A Minibinder Against a PemK/MazF Family Toxin

The target was a bacterial type II toxin-antitoxin system toxin of the PemK/MazF family.

Target sequence: MPAKPRRGEVVLVPFPFADLTATKVRPALILSSALYHRTEPDLIVAAITSHVNAHQGPTDYLLQEWQQAGLVAPSLVKVSLATLEPGLVRHRLGHLAARDLREVERKLKLALEL

Starting binder sequence: ENENIEVVPENSDGLFVLYIFERDKETGEFVPSRYINVGGLPEPKTEESVKEAKEIAEKYGVDYEEFLR

A model of the two together, with the target as the first chain:
């Protein structure tokens, strides 16, 4: 059984839309900690979007090293969190650079007032 | 139908990409190999890349027309 993806990894996950039966994917960032993964059955993920020119709010983060993370286009992390069954992860693309992950963490703290 | 290849379509946020993953023979895990741009990336798509994407989609069971919706 493959190990759960770790915090900071970028993965492809199913992309559910109103359009019926398409089995498409989108990138997502694993945020859940090792402790969470040992004590809960799911993953906590944040959405990643290549739609970087749309509403860029104060809790969004434009990735500086998107190529290093395995992404194919300039991308932004949104603090739009979801839980996800680990078996739904299609594949792993890469991992955020440490600087990018630190900034995402700051945006998450801002969004949650922590 | 190659057990060592997996093709995954992304259609999100105006991005149309086929990811191609290959199974690492030593670890058994699928790792990224390449991708084919069908739309939404800065690089121009070509008739050759679209033809290749259709052929690969058909070979690995991805409905090409549905992928583009």
């Amino acid at each position: 059984m493959p190990a759960k993806p770790r915090r900071g990894e970028v993965v492809l996950v199913p992309f559910p839309f109103a359009d019926l039966t398409a089995t498409k994917v989108r990138p997502a960032l694993i945020l859940s900690s090792a402790l969470y993964h040992r004590t809960e059955p799911d993953l906590i993920v944040a959405a990643i979007t290549s739609h970087v020119n749309a509403h860029q709010g104060p809790t969004d983060y434009l990735l500086q090293e998107w190529q290093q993370a395995g992404l194919v286009a300039p991308s932004l992390v949104k603090v739009s969190l979801a839980t996800l069954e680990p078996g739904l992860v299609r594949h792993r693309l890469g991992h955020l650079a440490a600087r990018d992950l630190r900034e995402v963490e700051r945006k998450l703290k801002l969004a949650l007032e922590l | 139908e190659n057990e060592n290849i997996e093709v995954v379509p992304e259609n999100s946020d105006g991005l149309f990409v086929l990811y191609i993953f290959e199974r690492d023979k030593e670890t058994g895990e699928f790792v990224p190999s390449r991708y084919i741009n069908v739309g939404g990336l800065p690089e121009p798509k070509t008739e050759e890349s679209v033809k290749e994407a259709k052929e690969i989609a058909e070979k690995y069971g991805v409905d090409y027309e549905e992928f583009l919706r």

Nothing here was measured: every structure was computed, and every statement about binding is a prediction drawn from those structures.

The first mutant, Tyr35Thr+Phe67Met, showed reduced predicted binding to the target. In the starting design, our initial template, Tyr35 sat in the binder's third strand and packed against the target's Val72, while Phe67, in the second helix, only grazed the target's Lys24. The mutant could not be placed on the target with confidence. Threonine may have been too short to reach the valine, but the two substitutions shared the result.

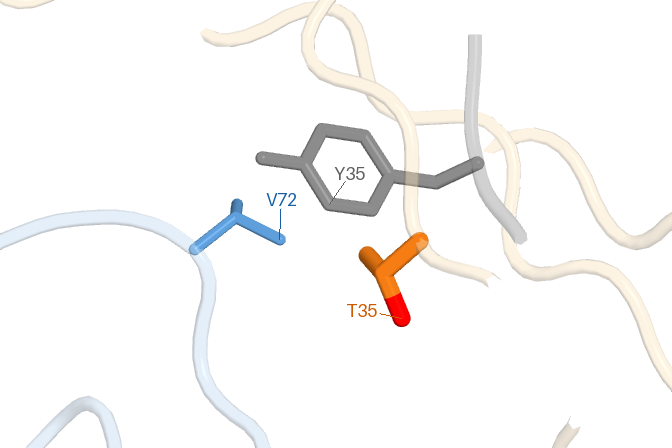
Tyr35Thr beside the target's Val72, with the old side chain in gray, the new one in orange and target residues in blue. Here and below, any dashes link polar atoms that lie close in one sampled model; a bond that most other predictions lack is treated as absent in the text.

Introduce Pro32Val, and what you got was no real shift in predicted binding. Pro32, also in the third strand, had only brushed the target's Arg92 and Leu93, and the valine made no consistent contact. There seemed to be little at stake in this exchange, and the template stayed as it was.

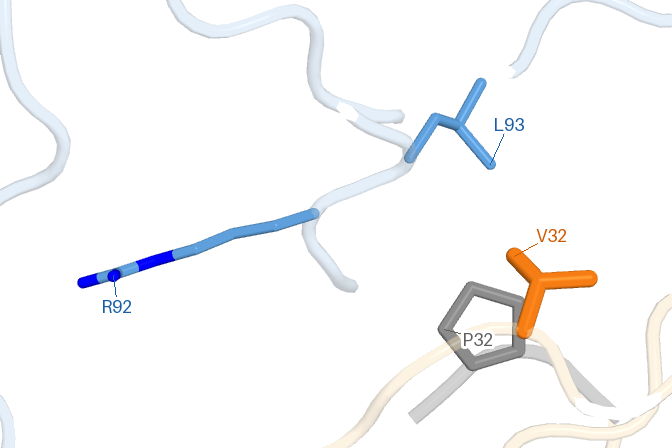
Pro32Val near the target's Arg92 and Leu93.

With Tyr19Leu+Phe21Gln, the models suggested, binding would probably be compromised. These two rings in the binder's second strand both lay against the target's Leu12 and Leu93, with Tyr19 also reaching its Val72 and Phe21 its His91. The mutant had no reliable pose. A smaller aliphatic residue and a polar amide presumably covered this largely hydrophobic patch less well, though we could not separate their effects.

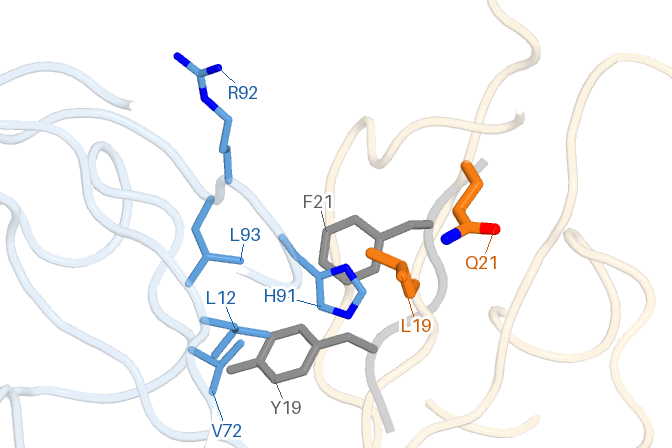
Tyr19Leu+Phe21Gln with the target's Leu12, Val72, His91, Arg92 and Leu93.

Val8Gly+Asn11Ile+Phe21Leu yielded a binder predicted to grip the target less firmly than the template did. In the binder's first strand, Val8 had packed on the target's Val25 and Asn11 on its Lys24. Glycine removed a side chain and tends to loosen a strand, while leucine took away the ring at position 21. Any of the three changes could have left the placement as uncertain as it proved to be.

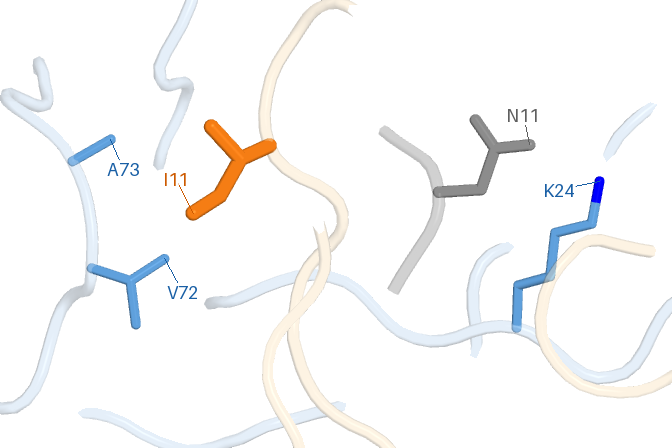
Asn11Ile, overlaid on the earlier design's pose, with the target's Lys24, Val72 and Ala73.

Taken on its own, Tyr35Met appeared to disfavor binding in the models. The tyrosine's contact with the target's Val72 gave way to a complex with no dependable pose. Methionine is hydrophobic and fairly long, so greasiness alone was apparently not enough. Together with the threonine mutant, this suggested that the broad, rigid ring mattered here.

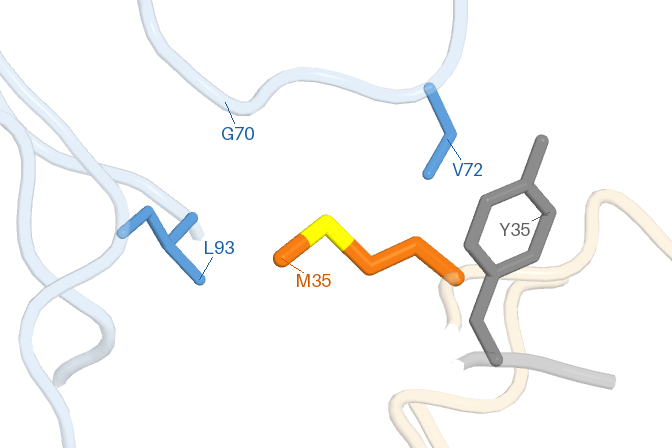
Tyr35Met with the target's Gly70, Val72 and Leu93.

The Glu10Met mutant showed greatly improved predicted binding, and it became the template. Position 10, in the first strand, packed on the target's Val25 both before and after. The partner was the same, but a nonpolar side chain now met it, which plausibly avoided the cost of stripping water from a carboxylate.

The rest of the interface adjusted too. The binder's Val8 reached the target's His91, and its Asp13 gained a hydrogen bond to the backbone of the target's Ser50. The binder's Pro42 took over from Leu41 against the target's Ala73, and the binder's Phe30 slipped off the target's His91.

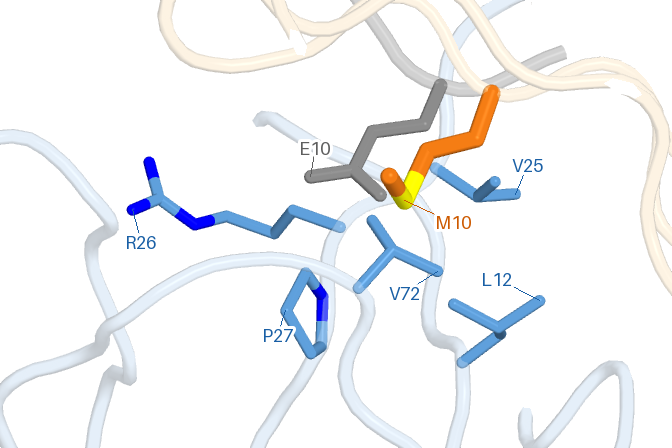
Glu10Met with the target's Leu12, Val25, Arg26, Pro27 and Val72.

Introduce Tyr19Trp+Pro32Val+Arg69Lys, and what you got was an improvement in predicted binding, so all three were carried forward. Trp19 kept the tyrosine's partners on the target, Leu12, Val72 and Leu93. Val32 packed on the target's Leu93, as the proline had in this template, and the terminal Lys69, like the arginine, only skimmed the target's Lys24. The binder's Phe30 returned to the target's His91 as Val8 left it. Fuller coverage by the larger indole was an attractive explanation, especially as Pro32Val had been neutral earlier, but no mutant isolated the tryptophan.

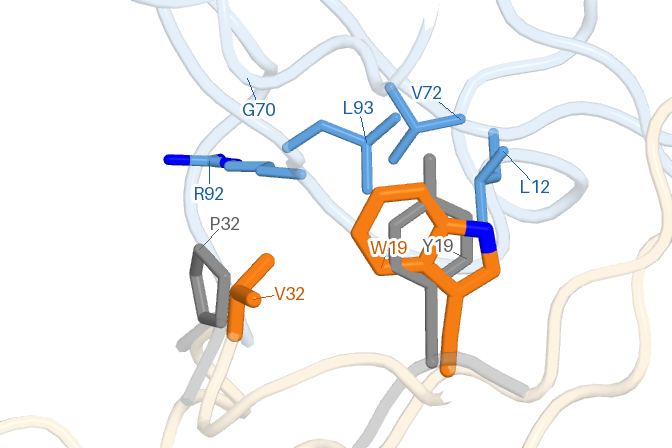
Tyr19Trp and Pro32Val with the target's Leu12, Gly70, Val72, Arg92 and Leu93.

If Glu6Asp+Pro9Glu were made, the prediction ran, binding would be severely compromised. Locally, little looked amiss. Asp6, in the first strand, kept the glutamate's hydrogen bond and packing with the target's His91 and added a salt bridge to its Arg90. Pro9 had scarcely touched the target's Val25, and Glu9 only grazed Thr23 through Val25.

The losses lay elsewhere. The binder's Ser12 left the target's Arg26, Asp13 lost its bond to the backbone of the target's Ser50, and Glu29 lost a salt bridge to the target's Arg92. The pair may have shifted how the whole binder sat, and we kept the template.

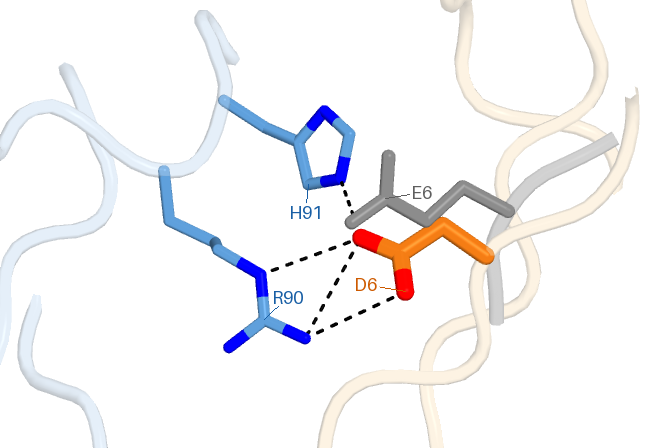
Glu6Asp with the target's Arg90 and His91.

Phe16Tyr+Glu29Pro yielded a binder predicted to grip the target far more firmly, and this became the new template. Position 16, in the second strand, had no lasting target contact with either ring. Glu29, in a binder loop, had packed on the target's Pro2 and formed a salt bridge with its Arg92, whereas Pro29 packed against both. Meanwhile the binder's Val8 gained the target's Leu12 and His91, and Phe30 gained its Arg90. Proline may have stiffened the loop in a useful shape, though an indirect contribution from Tyr16 could not be excluded. Either way, that salt bridge was dispensable.

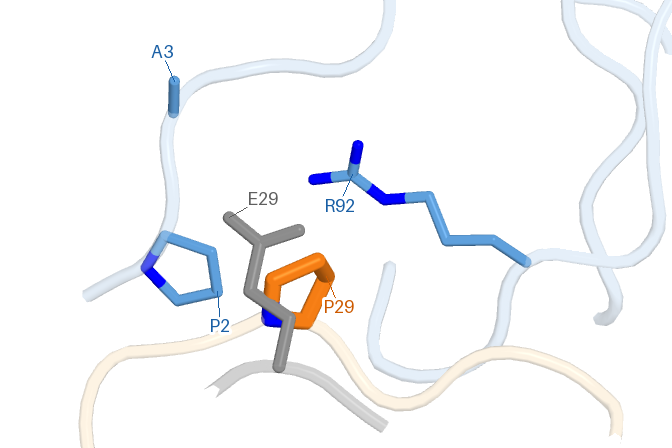
Glu29Pro with the target's Pro2, Ala3 and Arg92.

Taken on its own, Phe21Thr appeared to disfavor modelled binding strongly. The phenylalanine had spanned the target's Leu12, His91 and Leu93, and with threonine no convincing pose remained. Here we could assign the loss to position 21 alone. A small, polar side chain probably left that surface uncovered, and the earlier setbacks involving glutamine and leucine were consistent with a need for the ring.

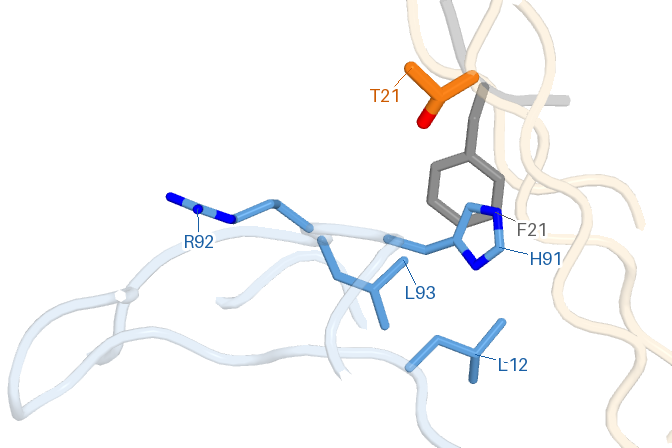
Phe21Thr, overlaid on the earlier design's pose, with the target's Leu12, His91, Arg92 and Leu93.

The Glu6Asp mutant, this time with no accompanying substitution, showed sharply reduced predicted binding. Like the glutamate in this template, aspartate formed a salt bridge with the target's Arg90 and a hydrogen bond with its His91, and it also packed on that histidine. But the binder's Val8 traded the target's Leu12 and His91 for Arg90, and its Pro29 lost the target's Pro2. Being one methylene shorter, aspartate may have kept its polar partners only by pulling the strand out of position. That would fit both Asp6 mutants.

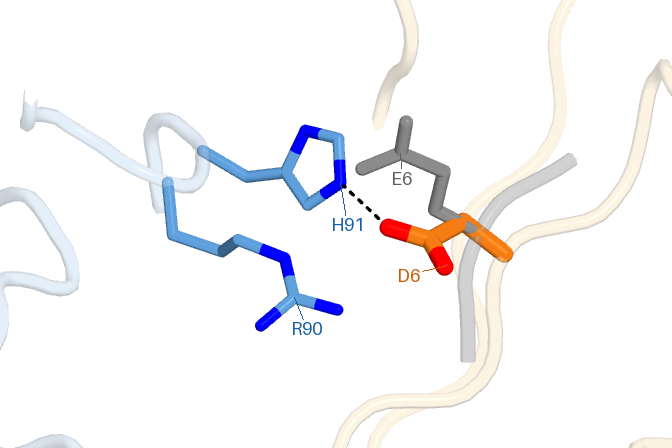
Glu6Asp beside the target's Arg90 and His91.

Introduce Pro9Ala+Asp13Glu+Phe30Met, and what you got was a steep decline in predicted binding, with no trustworthy pose. The binder's Pro9 had been marginal to the interface, but its Asp13, in the loop after the first strand, was deeply involved. It formed a salt bridge with the target's Arg26, packed on and hydrogen-bonded to its Thr49 and His51, and made backbone-mediated bonds with its Ser50. Glutamate kept the charge but may have overshot this close-fitting site. The binder also lost Phe30, which had lain on the target's Arg90 and His91 and paired its backbone with Arg92, so the cause remained ambiguous.

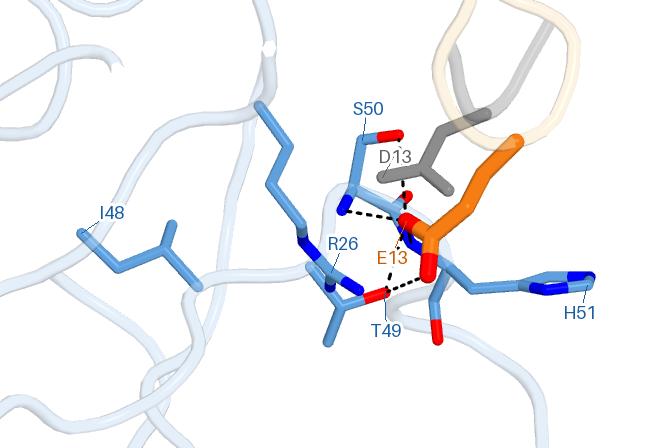
Asp13Glu with the target's Arg26, Ile48, Thr49, Ser50 and His51.

Were Asp13Asn+Leu15Ser+Phe21Leu made, binding would be expected to suffer badly. Asparagine kept the aspartate's size but lacked the charge to pair with the target's Arg26. Serine removed most of Leu15, which had packed from the second strand onto the target's Ser50 and Ala73, and position 21 again lost its ring. The models could not settle on a placement, and with three sites disturbed, none could be singled out.

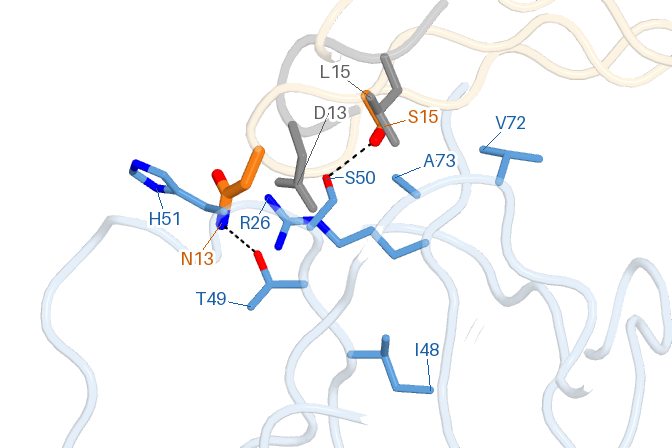
Asp13Asn and Leu15Ser with the target's Arg26, Ile48, Thr49, Ser50, His51, Val72 and Ala73.

Leu15Tyr+Pro29Leu yielded a binder predicted to hold the target less firmly than the template. Tyr15 packed on the target's Val72 instead of Ser50 and Ala73, while Leu29 kept the target's Pro2 but exchanged Arg92 for Arg90. New backbone hydrogen bonds joined the binder's Thr27 and Phe30 to the target's Ala3 and Arg90, respectively. However, the binder's Asp13 stopped packing on the target's His51, and Pro42 left its Ala73. The tyrosine may have been too bulky, or the loop too free without proline.

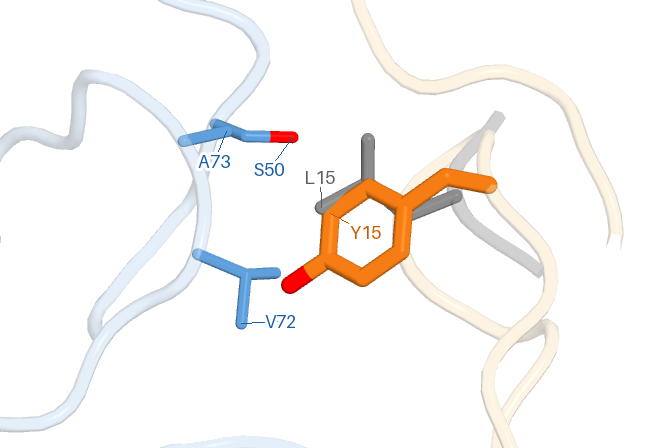
Leu15Tyr with the target's Ser50, Val72 and Ala73.

Taken as a set, Leu15Ala+Phe30Met+Tyr35Lys appeared strongly unfavorable for predicted binding, and left no credible pose. Alanine shortened the side chain that had met the target's Ser50 and Ala73. Methionine replaced the ring lying on its Arg90 and His91, and lysine brought a charge to where tyrosine had met its Val72. Each was a plausible liability, although only position 35 had been tested alone.

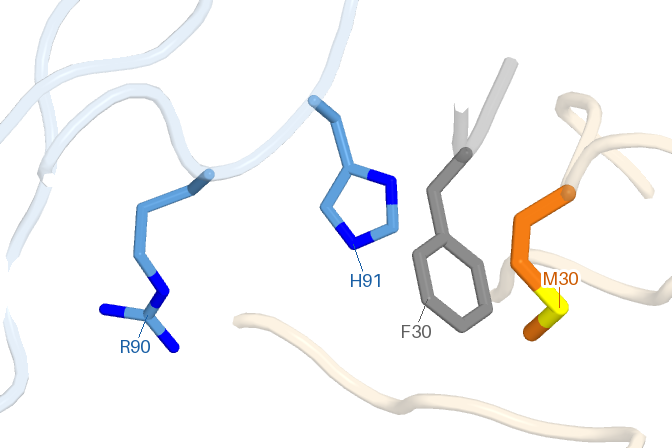
Phe30Met with the target's Arg90 and His91.

The Lys69Thr mutant showed much reduced predicted binding. The binder's last residue went from a glancing contact with the target's Lys24 to a backbone hydrogen bond with it. Farther away, the binder's Glu6 gained packing on the target's His91 but lost its salt bridge to Arg90, and Val8 came off the target's Leu12 and His91. Those Val8 losses echoed the single Glu6Asp mutant, but the local contacts did not explain why a terminal substitution should cause them.

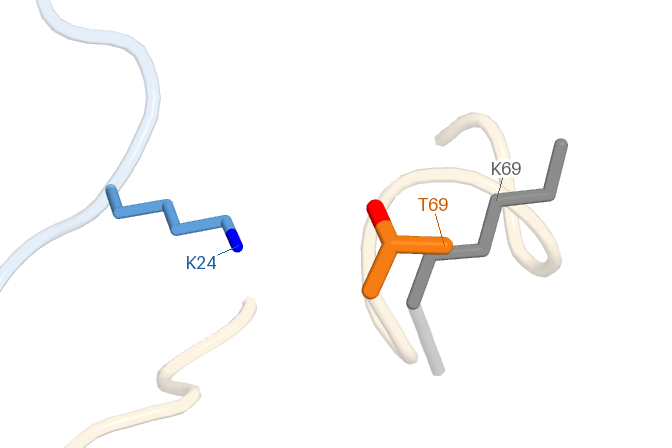
Lys69Thr beside the target's Lys24.

Introduce Ser12Tyr+Trp19Arg+Arg34Lys, and what you got was a large drop in predicted binding, without a reliable placement. The binder's Ser12 had hydrogen-bonded to the backbone of the target's Val25, an arrangement that a bulky tyrosine would struggle to copy. Arg19 brought a charge to the target's nonpolar Leu12, Val72 and Leu93. The binder's Arg34 had made no persistent target contact, so the other two substitutions were the likelier causes.

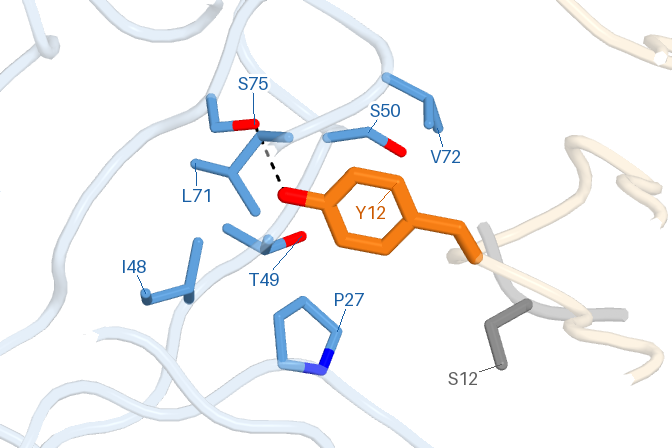
Ser12Tyr with the target's Pro27, Ile48, Thr49, Ser50, Leu71, Val72 and Ser75.

The best design overall was therefore the template carrying Glu10Met+Phe16Tyr+Tyr19Trp+Glu29Pro+Pro32Val+Arg69Lys. It was predicted to bind far better than the starting design, with a confidently modelled interface.

Final binder sequence: ENENIEVVPMNSDGLYVLWIFERDKETGPFVVSRYINVGGLPEPKTEESVKEAKEIAEKYGVDYEEFLK

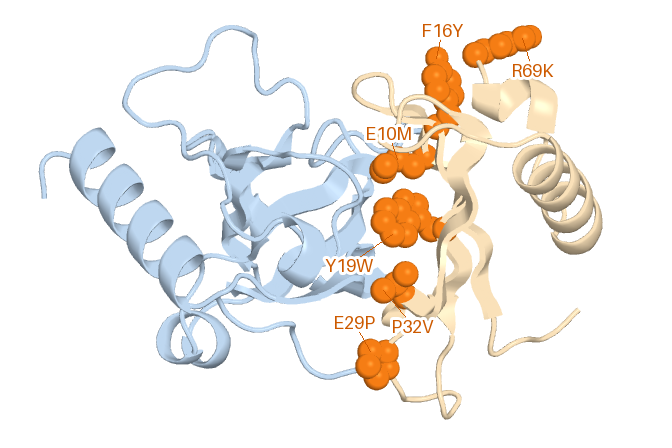
The final complex, with the target in pale blue, the binder in pale orange and the side chains that differ from the start as orange spheres.

So what did this target want? The predictions favored broad hydrophobic coverage of its Leu12, Val25, Val72 and Leu93. On the binder, that meant aromatic rings at 19, 21 and 35, and nonpolar side chains at 8 and 10, with Met10 the clearest single gain. The best model also set the binder's Pro29, Phe30 and Val32 along the target's Arg90 to Leu93, with backbone pairing to Arg92, and its Leu15 and Pro42 against the target's Ala73. Support for those positions individually was weaker.

Around that core, the predictions favored polar groups of the right reach: the binder's Glu6 for the target's Arg90 and His91, Asp13 for its Arg26 and Thr49 to His51, and a small Ser12 beside the backbone of its Val25. They argued against shrinking the aromatic residues, placing charge on the hydrophobic patch, shortening Glu6 or putting threonine at the binder's C-terminus. A new hydrogen bond or salt bridge was no sign of progress when contacts elsewhere were lost.